Client: A tyrosine near the end of the target chain stands out at this site, on a strand with leucine and isoleucine nearby. The target is a bacterial DUF3455 domain-containing protein, and the design is a 79-residue helical minibinder.

Target sequence: MLSFPATAKGVQIYECRVKKDTTAQYEWVLRAPEADLFDGRGKRIGRHYGGPTWESSDGSKVIGEVKGSEPSTDAKAIPWLLLQAKTHDGNGIFSRVNIIQRLETVGGKPPAEGCDQSGSGKEVRVPYTAVYYFYASKP

Starting binder: NLEEEIRELFKIAERLAKDDPSLREFVDSLKDLVYSNPLDDDEMEEVIEQLKRLVIFLRAALNRRGGGDDDDDDFEEAA

Consultant: That tyrosine is the target's Tyr135, and its companions are Leu82 and Ile99. The binder's second and third helices lie across them. All structures and outcomes here come from computation, with no affinity measured. Each candidate carries replacements in the binder and is compared with the template, the best design so far.

Client: Do serine 29 to histidine and phenylalanine 75 to histidine make a better or a worse binder?

Consultant: Neither; it is predicted to stay comparable, so the starting design remains the template. On helix 2, His29 preserves serine's hydrogen bond to target Gln84 but gives up its contact with Ile99. Position 75, on helix 4, has no lasting contact with either side chain.

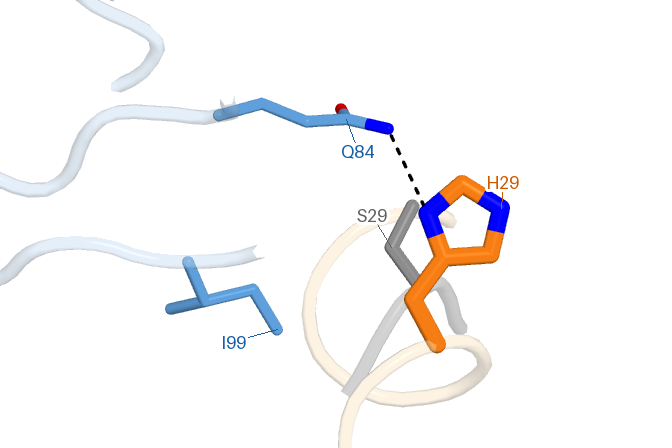
Serine 29 to histidine beside target Gln84 and Ile99, with the old side chain gray, the new one orange and target residues blue. Dashes in these pictures mark polar contacts in a single prediction; the description keeps to bonds found in a majority of the models.

Client: If we change glutamine 50 to leucine, do we lose affinity?

Consultant: No, we gain predicted affinity, and this becomes the template. On helix 3, glutamine rests against target Tyr135, whereas leucine also reaches Ile99 and Gln101. A nonpolar side chain probably suits this largely hydrophobic patch better than an amide that needs hydrogen-bond partners. Binder Phe26 also picks up target Lys67 and Gln84, although Ser29 loses its bond to Gln84.

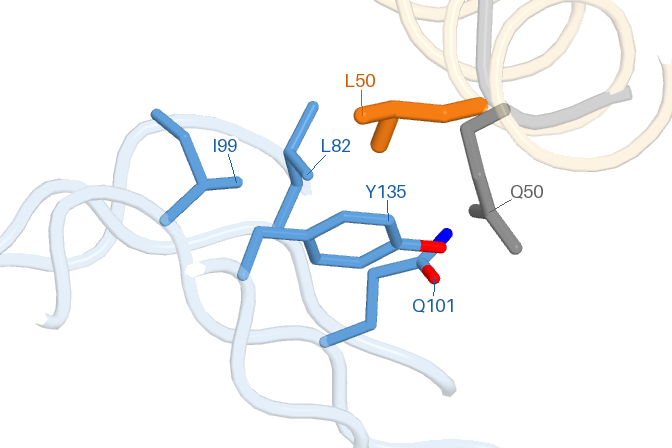
Glutamine 50 to leucine near target Leu82, Ile99, Gln101 and Tyr135, with the old binder laid onto the new pose.

Client: Does the candidate with leucine 23 to tyrosine and leucine 50 to phenylalanine lose or gain affinity?

Consultant: It loses predicted affinity, so we keep the template. Leu23, on helix 2, only grazes target Lys67; tyrosine bonds to that residue's backbone and meets Gly68. Phe50 adds target Leu82 to leucine's partners. However, binder Glu43 and Glu46 lose contacts with target Leu2 and Tyr135, respectively. The added bulk may disturb the fit, but either replacement could be responsible.

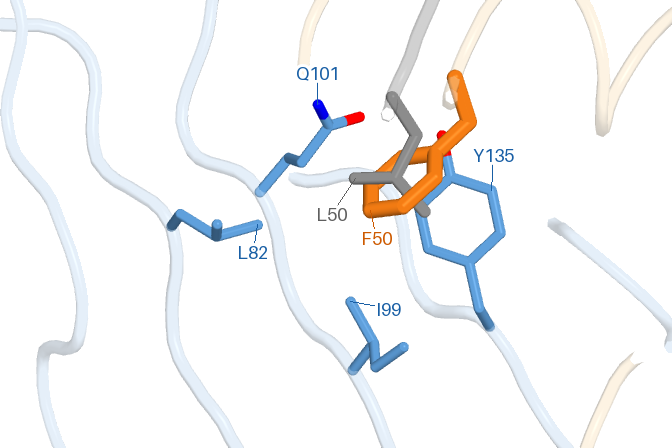
Leucine 50 to phenylalanine among target Leu82, Ile99, Gln101 and Tyr135.

Client: Is the binder better or worse with leucine 33 to phenylalanine and phenylalanine 75 to tyrosine?

Consultant: Better, by prediction, and both replacements enter the template. Leu33, on helix 2, touches target Leu2, Ala136 and Ser137. The broader ring keeps these and extends to Asn98 and Tyr135, plausibly covering the surface more fully. Tyr75 retains target Val66 and adds Ser69, while binder Ser29 regains its bond to target Gln84. This pair alone cannot apportion the credit.

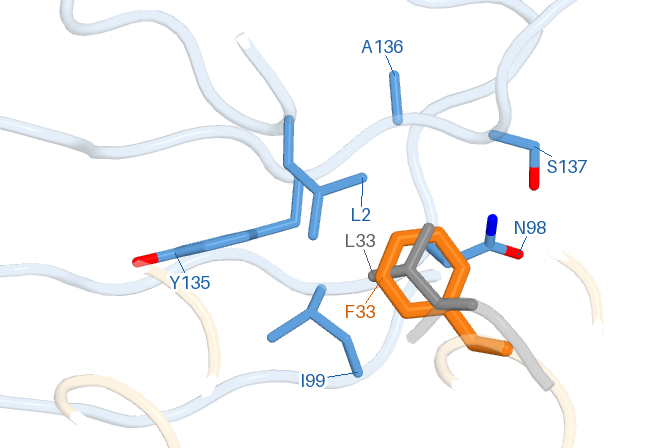
Leucine 33 to phenylalanine beside target Leu2, Asn98, Tyr135, Ala136 and Ser137.

Client: With leucine 50 to histidine and alanine 78 to valine, does affinity fall?

Consultant: Yes, predicted affinity falls sharply, and the template stands. The candidate has no reliable modelled placement, so its new contacts are unknown. Ala78, in the tail, only brushes the target, while Leu50 lies against target Ile99, Gln101 and Tyr135. I suspect the polar histidine there, though valine's part is untested.

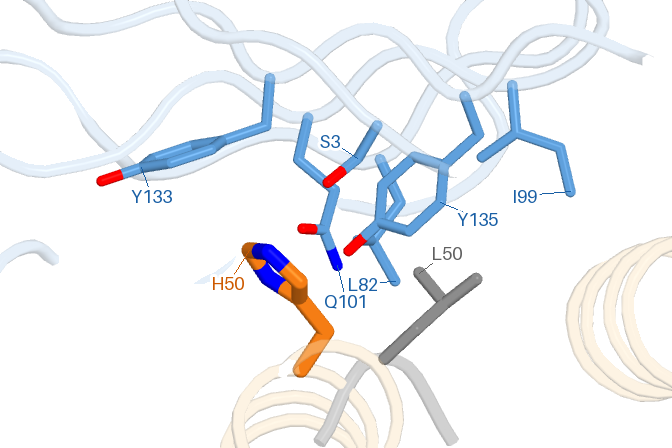
Leucine 50 to histidine near target Ile99, Gln101 and Tyr135.

Client: Do phenylalanine 26 to asparagine and phenylalanine 57 to histidine bring a loss or a gain?

Consultant: A large predicted loss, so neither is kept. On helix 2, Phe26 spans target Lys67, Leu82, Gln84 and Ile99; asparagine reaches only Gln84. On helix 3, Phe57 covers the target stretch from Gly68 to Glu70, plus Leu81 and Leu82; histidine holds all but Leu81. Both replacements make a hydrophobic contact more polar, a likely cost.

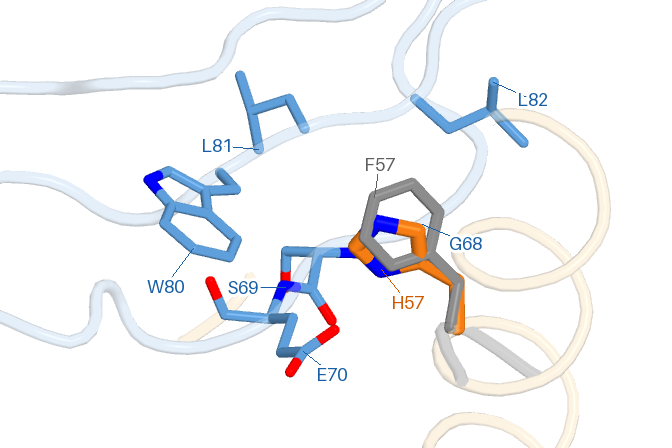
Phenylalanine 57 to histidine over target Gly68, Ser69, Glu70, Leu81 and Leu82.

Client: Does phenylalanine 33 to leucine, by itself, give a better or a worse binder?

Consultant: A much worse one in the prediction, so Phe33 stays. Leucine touches target Met1 and Ser137, losing Leu2, Asn98, Tyr135 and Ala136, and binder Pro38 loses its backbone bond to target Lys138. This reversal isolates the ring's value and suggests that it drives the gain seen alongside Tyr75.

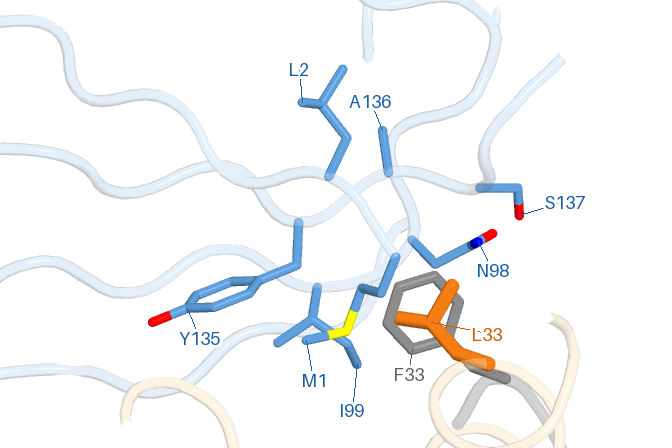
Phenylalanine 33 to leucine near target Met1, Leu2, Asn98, Tyr135 and Ser137.

Client: If we change leucine 50 to valine and phenylalanine 57 to serine, do we lose affinity?

Consultant: Yes, a great deal is predicted to go, and the template is unchanged. The shorter valine keeps only target Tyr135. Serine stays by Leu82 and hydrogen-bonds to Gln101 but leaves the Gly68 stretch. The binder shifts on the target, perhaps because helix 3 has lost so much nonpolar bulk.

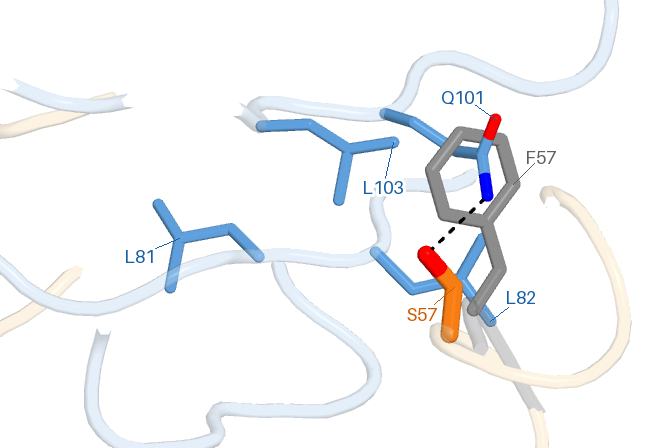
Phenylalanine 57 to serine near target Leu82 and Gln101, with the old binder laid onto the new pose.

Client: Does affinity rise or fall with phenylalanine 26 to tryptophan and leucine 50 to alanine?

Consultant: It falls steeply in the model, and we discard both. Alanine retains only target Tyr135. Tryptophan keeps Leu82 but trades Lys67, Gln84 and Ile99 for Leu81 and Gln101. The binder moves, breaking the salt bridge from its Arg53 to target Glu70. Enlarging one hydrophobic residue apparently does not make up for shrinking the other.

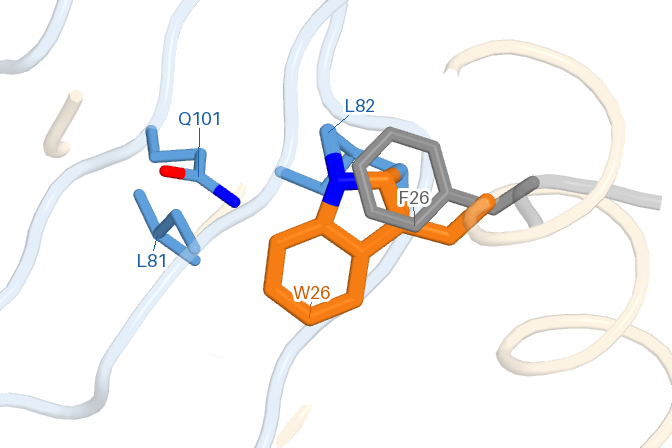
Phenylalanine 26 to tryptophan near target Leu81, Leu82 and Gln101, with the old binder laid onto the new pose.

Client: Is phenylalanine 26 to arginine better or worse?

Consultant: It is predicted to be far worse, so Phe26 remains. No dependable bound arrangement emerges. Arginine would bring a positive charge against target Leu82 and Ile99 and close to the positive Lys67, which plausibly explains why this replacement is so costly on its own.

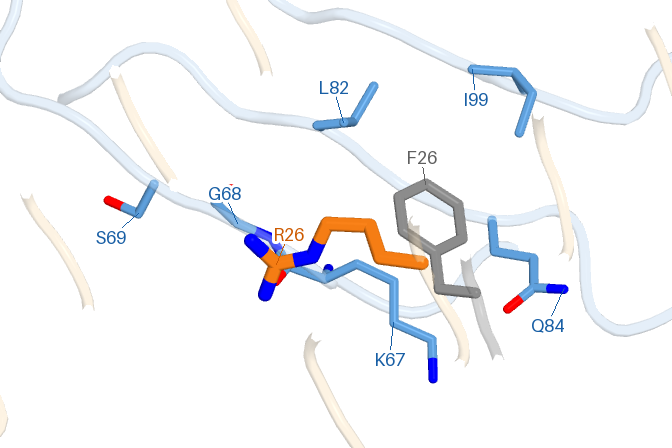
Phenylalanine 26 to arginine near target Lys67, Leu82 and Ile99, with the candidate laid onto the template's pose.

Client: Do we lose affinity with phenylalanine 26 to leucine and phenylalanine 33 to leucine?

Consultant: Yes, predicted affinity falls, and the template holds. Leu26 keeps only target Lys67, and binder Leu30 and Leu50 both lose target Ile99, so being nonpolar may not be enough here. Leu33 retains most of the ring's partners this time, exchanging Leu2 for Met1. The drop is milder than with Leu33 alone, which the contacts do not fully explain.

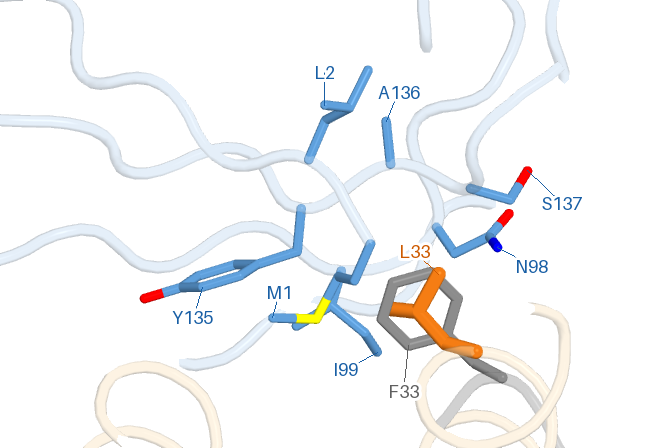
Phenylalanine 33 to leucine beside target Met1, Asn98, Tyr135, Ala136 and Ser137.

Client: Does the candidate with serine 22 to glutamate and phenylalanine 26 to histidine gain or lose?

Consultant: It loses heavily in the prediction and is set aside. Ser22, on helix 2, skims target Lys67, and glutamate forms no lasting contact despite its opposite charge. His26 keeps Lys67 and Leu82 and hydrogen-bonds to Gln84, but loses Ile99. The new bond seems a poor substitute for hydrophobic coverage, though Glu22 may contribute.

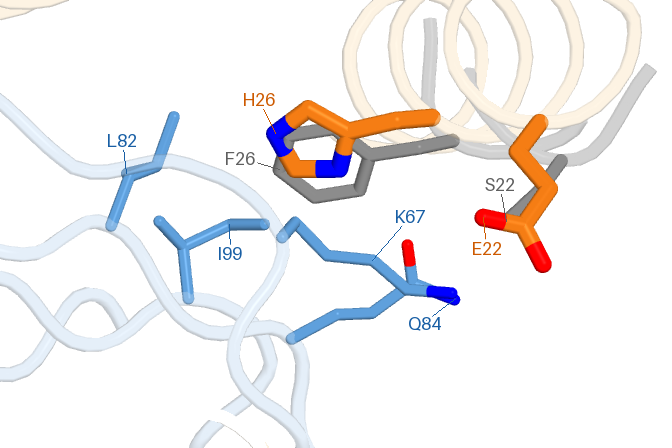
Serine 22 to glutamate and phenylalanine 26 to histidine near target Lys67, Leu82, Gln84 and Ile99.

Client: Does leucine 54 to glycine make the binder better or worse?

Consultant: Neither; the prediction is comparable, and we keep the template. Leu54, on helix 3, leans against target Leu82, which glycine scarcely reaches. That contact appears dispensable, perhaps because binder Phe26 and Phe57 also cover this target residue.

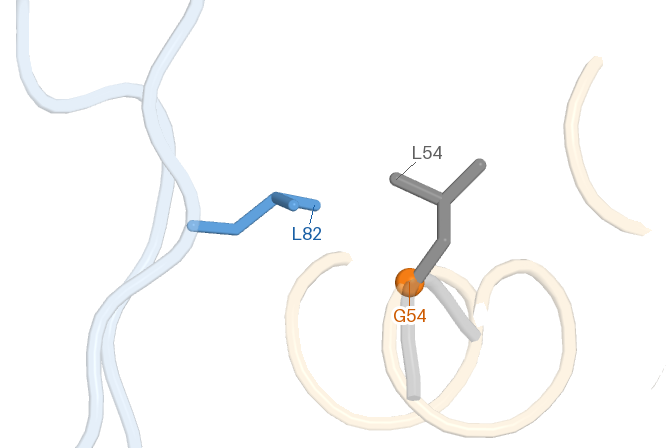
Leucine 54 to glycine beside target Leu82.

Client: If we change leucine 39 to proline and arginine 53 to aspartate, does affinity drop?

Consultant: No, predicted affinity is roughly kept, and the template stays. In the loop after helix 2, proline gives up leucine's contact with target Leu2 and just brushes Met1. On helix 3, Arg53 pairs with target Glu70 and touches Trp80 and Leu103; aspartate instead puts a like charge near Glu70 and bonds to Gln101. That bond and new contacts from binder Val34 and Asn37 may compensate.

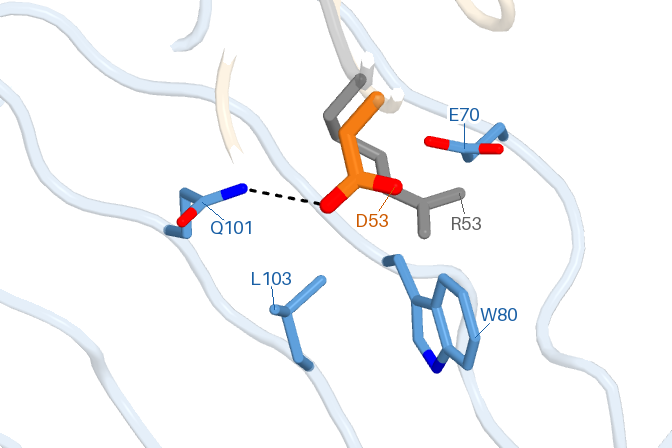
Arginine 53 to aspartate near target Glu70, Trp80, Gln101 and Leu103.

Client: Are phenylalanine 33 to leucine and phenylalanine 57 to tyrosine a loss or a gain?

Consultant: A large modelled loss, so both phenylalanines stay. Leu33 loses target Leu2 and Ala136 while picking up Met1. Tyr57 holds only Gly68, leaving Ser69, Glu70, Leu81 and Leu82. Its hydroxyl may fit poorly, but Leu33 alone already produces a drop of this kind.

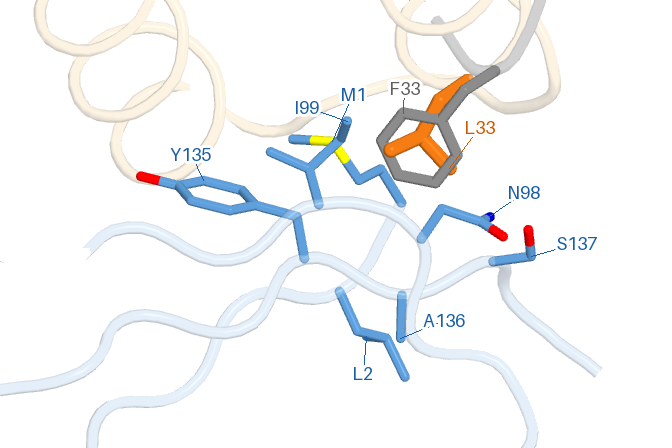
Phenylalanine 33 to leucine near target Met1, Leu2, Tyr135 and Ala136.

Client: Do leucine 50 to lysine and tyrosine 75 to valine improve the binder or worsen it?

Consultant: They are predicted to worsen it greatly, and neither is carried forward. The complex is too uncertain for contacts to be read. Lysine would place a charge where leucine meets target Ile99 and Tyr135, the likelier problem, although valine also removes the ring lying against Val66 and Ser69.

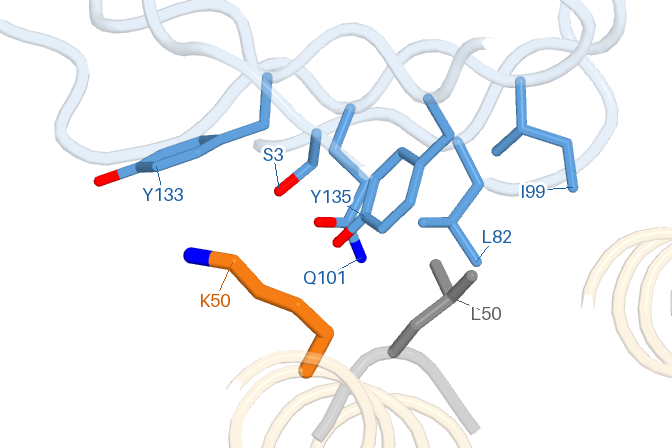
Leucine 50 to lysine near target Ile99, Gln101 and Tyr135.

Client: Do we lose affinity with leucine 50 to phenylalanine and arginine 64 to phenylalanine?

Consultant: Yes, the predicted fall is large, so the template remains. Position 64, on helix 3, has no stable contact before or after. Phe50 again adds target Leu82, but binder Leu54 loses it, and binder Glu76 comes near the like-charged target Glu65. Both candidates with Phe50 decline, hinting that the ring is too bulky, though neither tests it alone.

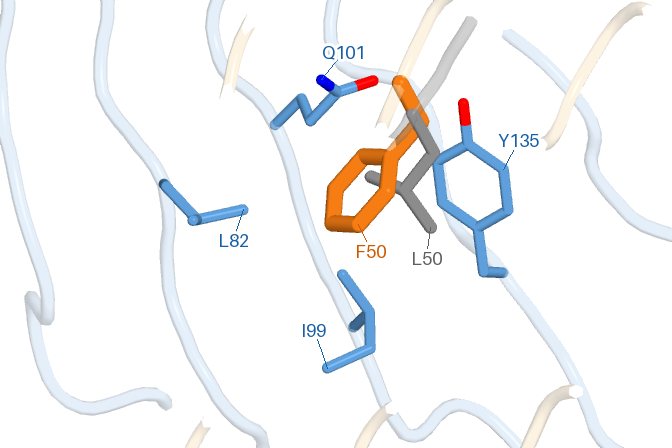
Leucine 50 to phenylalanine beside target Leu82, Ile99, Gln101 and Tyr135.

Client: Does the candidate with asparagine 37 to glutamine and tyrosine 75 to isoleucine lose or gain affinity?

Consultant: It gains predicted affinity and becomes the template. In the loop after helix 2, the longer Gln37 makes the same hydrogen bond to the backbone of target Lys138 as asparagine. Ile75 gives up target Val66 and Ser69 without finding a lasting partner. The contacts do not explain the gain, and neither replacement can claim it alone.

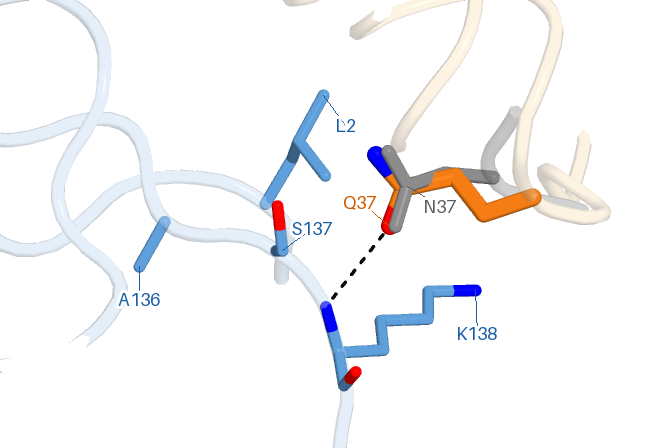
Asparagine 37 to glutamine near target Ser137 and Lys138.

Client: Do serine 22 to lysine and alanine 61 to serine make a better or a worse binder?

Consultant: Neither; it is predicted to be comparable, and the template stays. Lys22 loses the hydrogen bond that serine makes to target Lys67 in this template, suggesting that the bond matters little. Position 61, on helix 3, has no persistent contact as either residue.

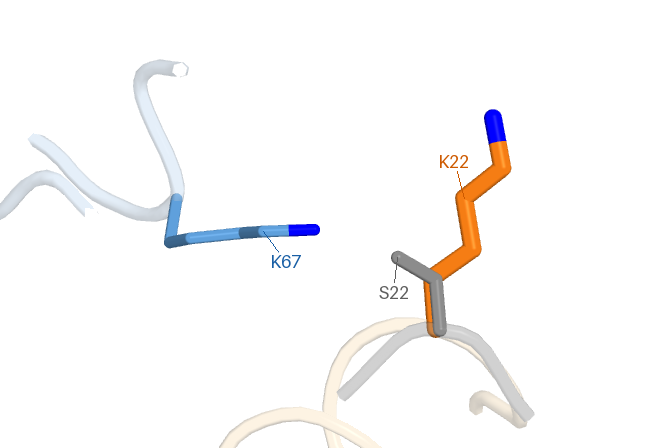
Serine 22 to lysine beside target Lys67.

Client: Which design comes out best overall?

Consultant: The template carrying glutamine 50 to leucine, leucine 33 to phenylalanine, asparagine 37 to glutamine and, by way of tyrosine, phenylalanine 75 to isoleucine. It is predicted to bind far better than the start, with a confidently modelled interface.

Final binder: NLEEEIRELFKIAERLAKDDPSLREFVDSLKDFVYSQPLDDDEMEEVIELLKRLVIFLRAALNRRGGGDDDDDDIEEAA

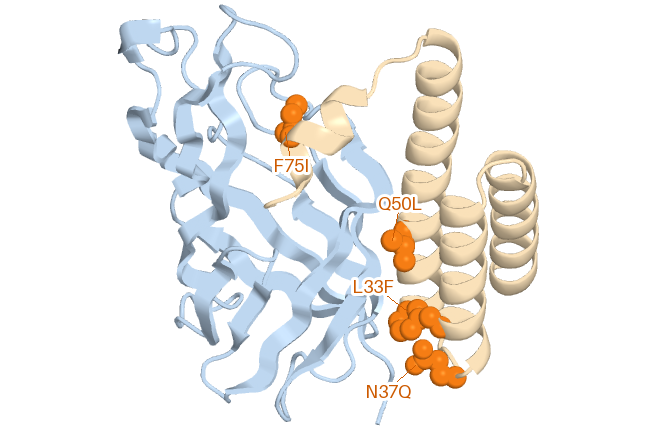
The final complex, with the target pale blue, the binder pale orange and side chains that differ from the start as orange spheres.

Client: What does this target want from a binder?

Consultant: The predictions favor well-fitted hydrophobic side chains across its strands: binder Phe26 over target Leu82 and Ile99, Phe33 by Asn98 and Tyr135, and Leu50 against Ile99, Gln101 and Tyr135. Phe57 near target Gly68 also looks worth keeping, though it is never replaced alone. Around these, the favored design hydrogen-bonds from Ser29 to target Gln84 and from its 37–38 loop to target Lys138. Binder positions 22, 29, 39, 53, 54 and 61 tolerate the replacements tried, and 75 needs no aromatic ring.

The predictions argue against arginine at 26 and leucine at 33. Mostly through paired replacements, they also disfavor polar or charged residues at 26 and 50, and side chains smaller or larger than phenylalanine at 26 or leucine at 50. An extra hydrogen bond is not predicted to make up for losing that hydrophobic fit.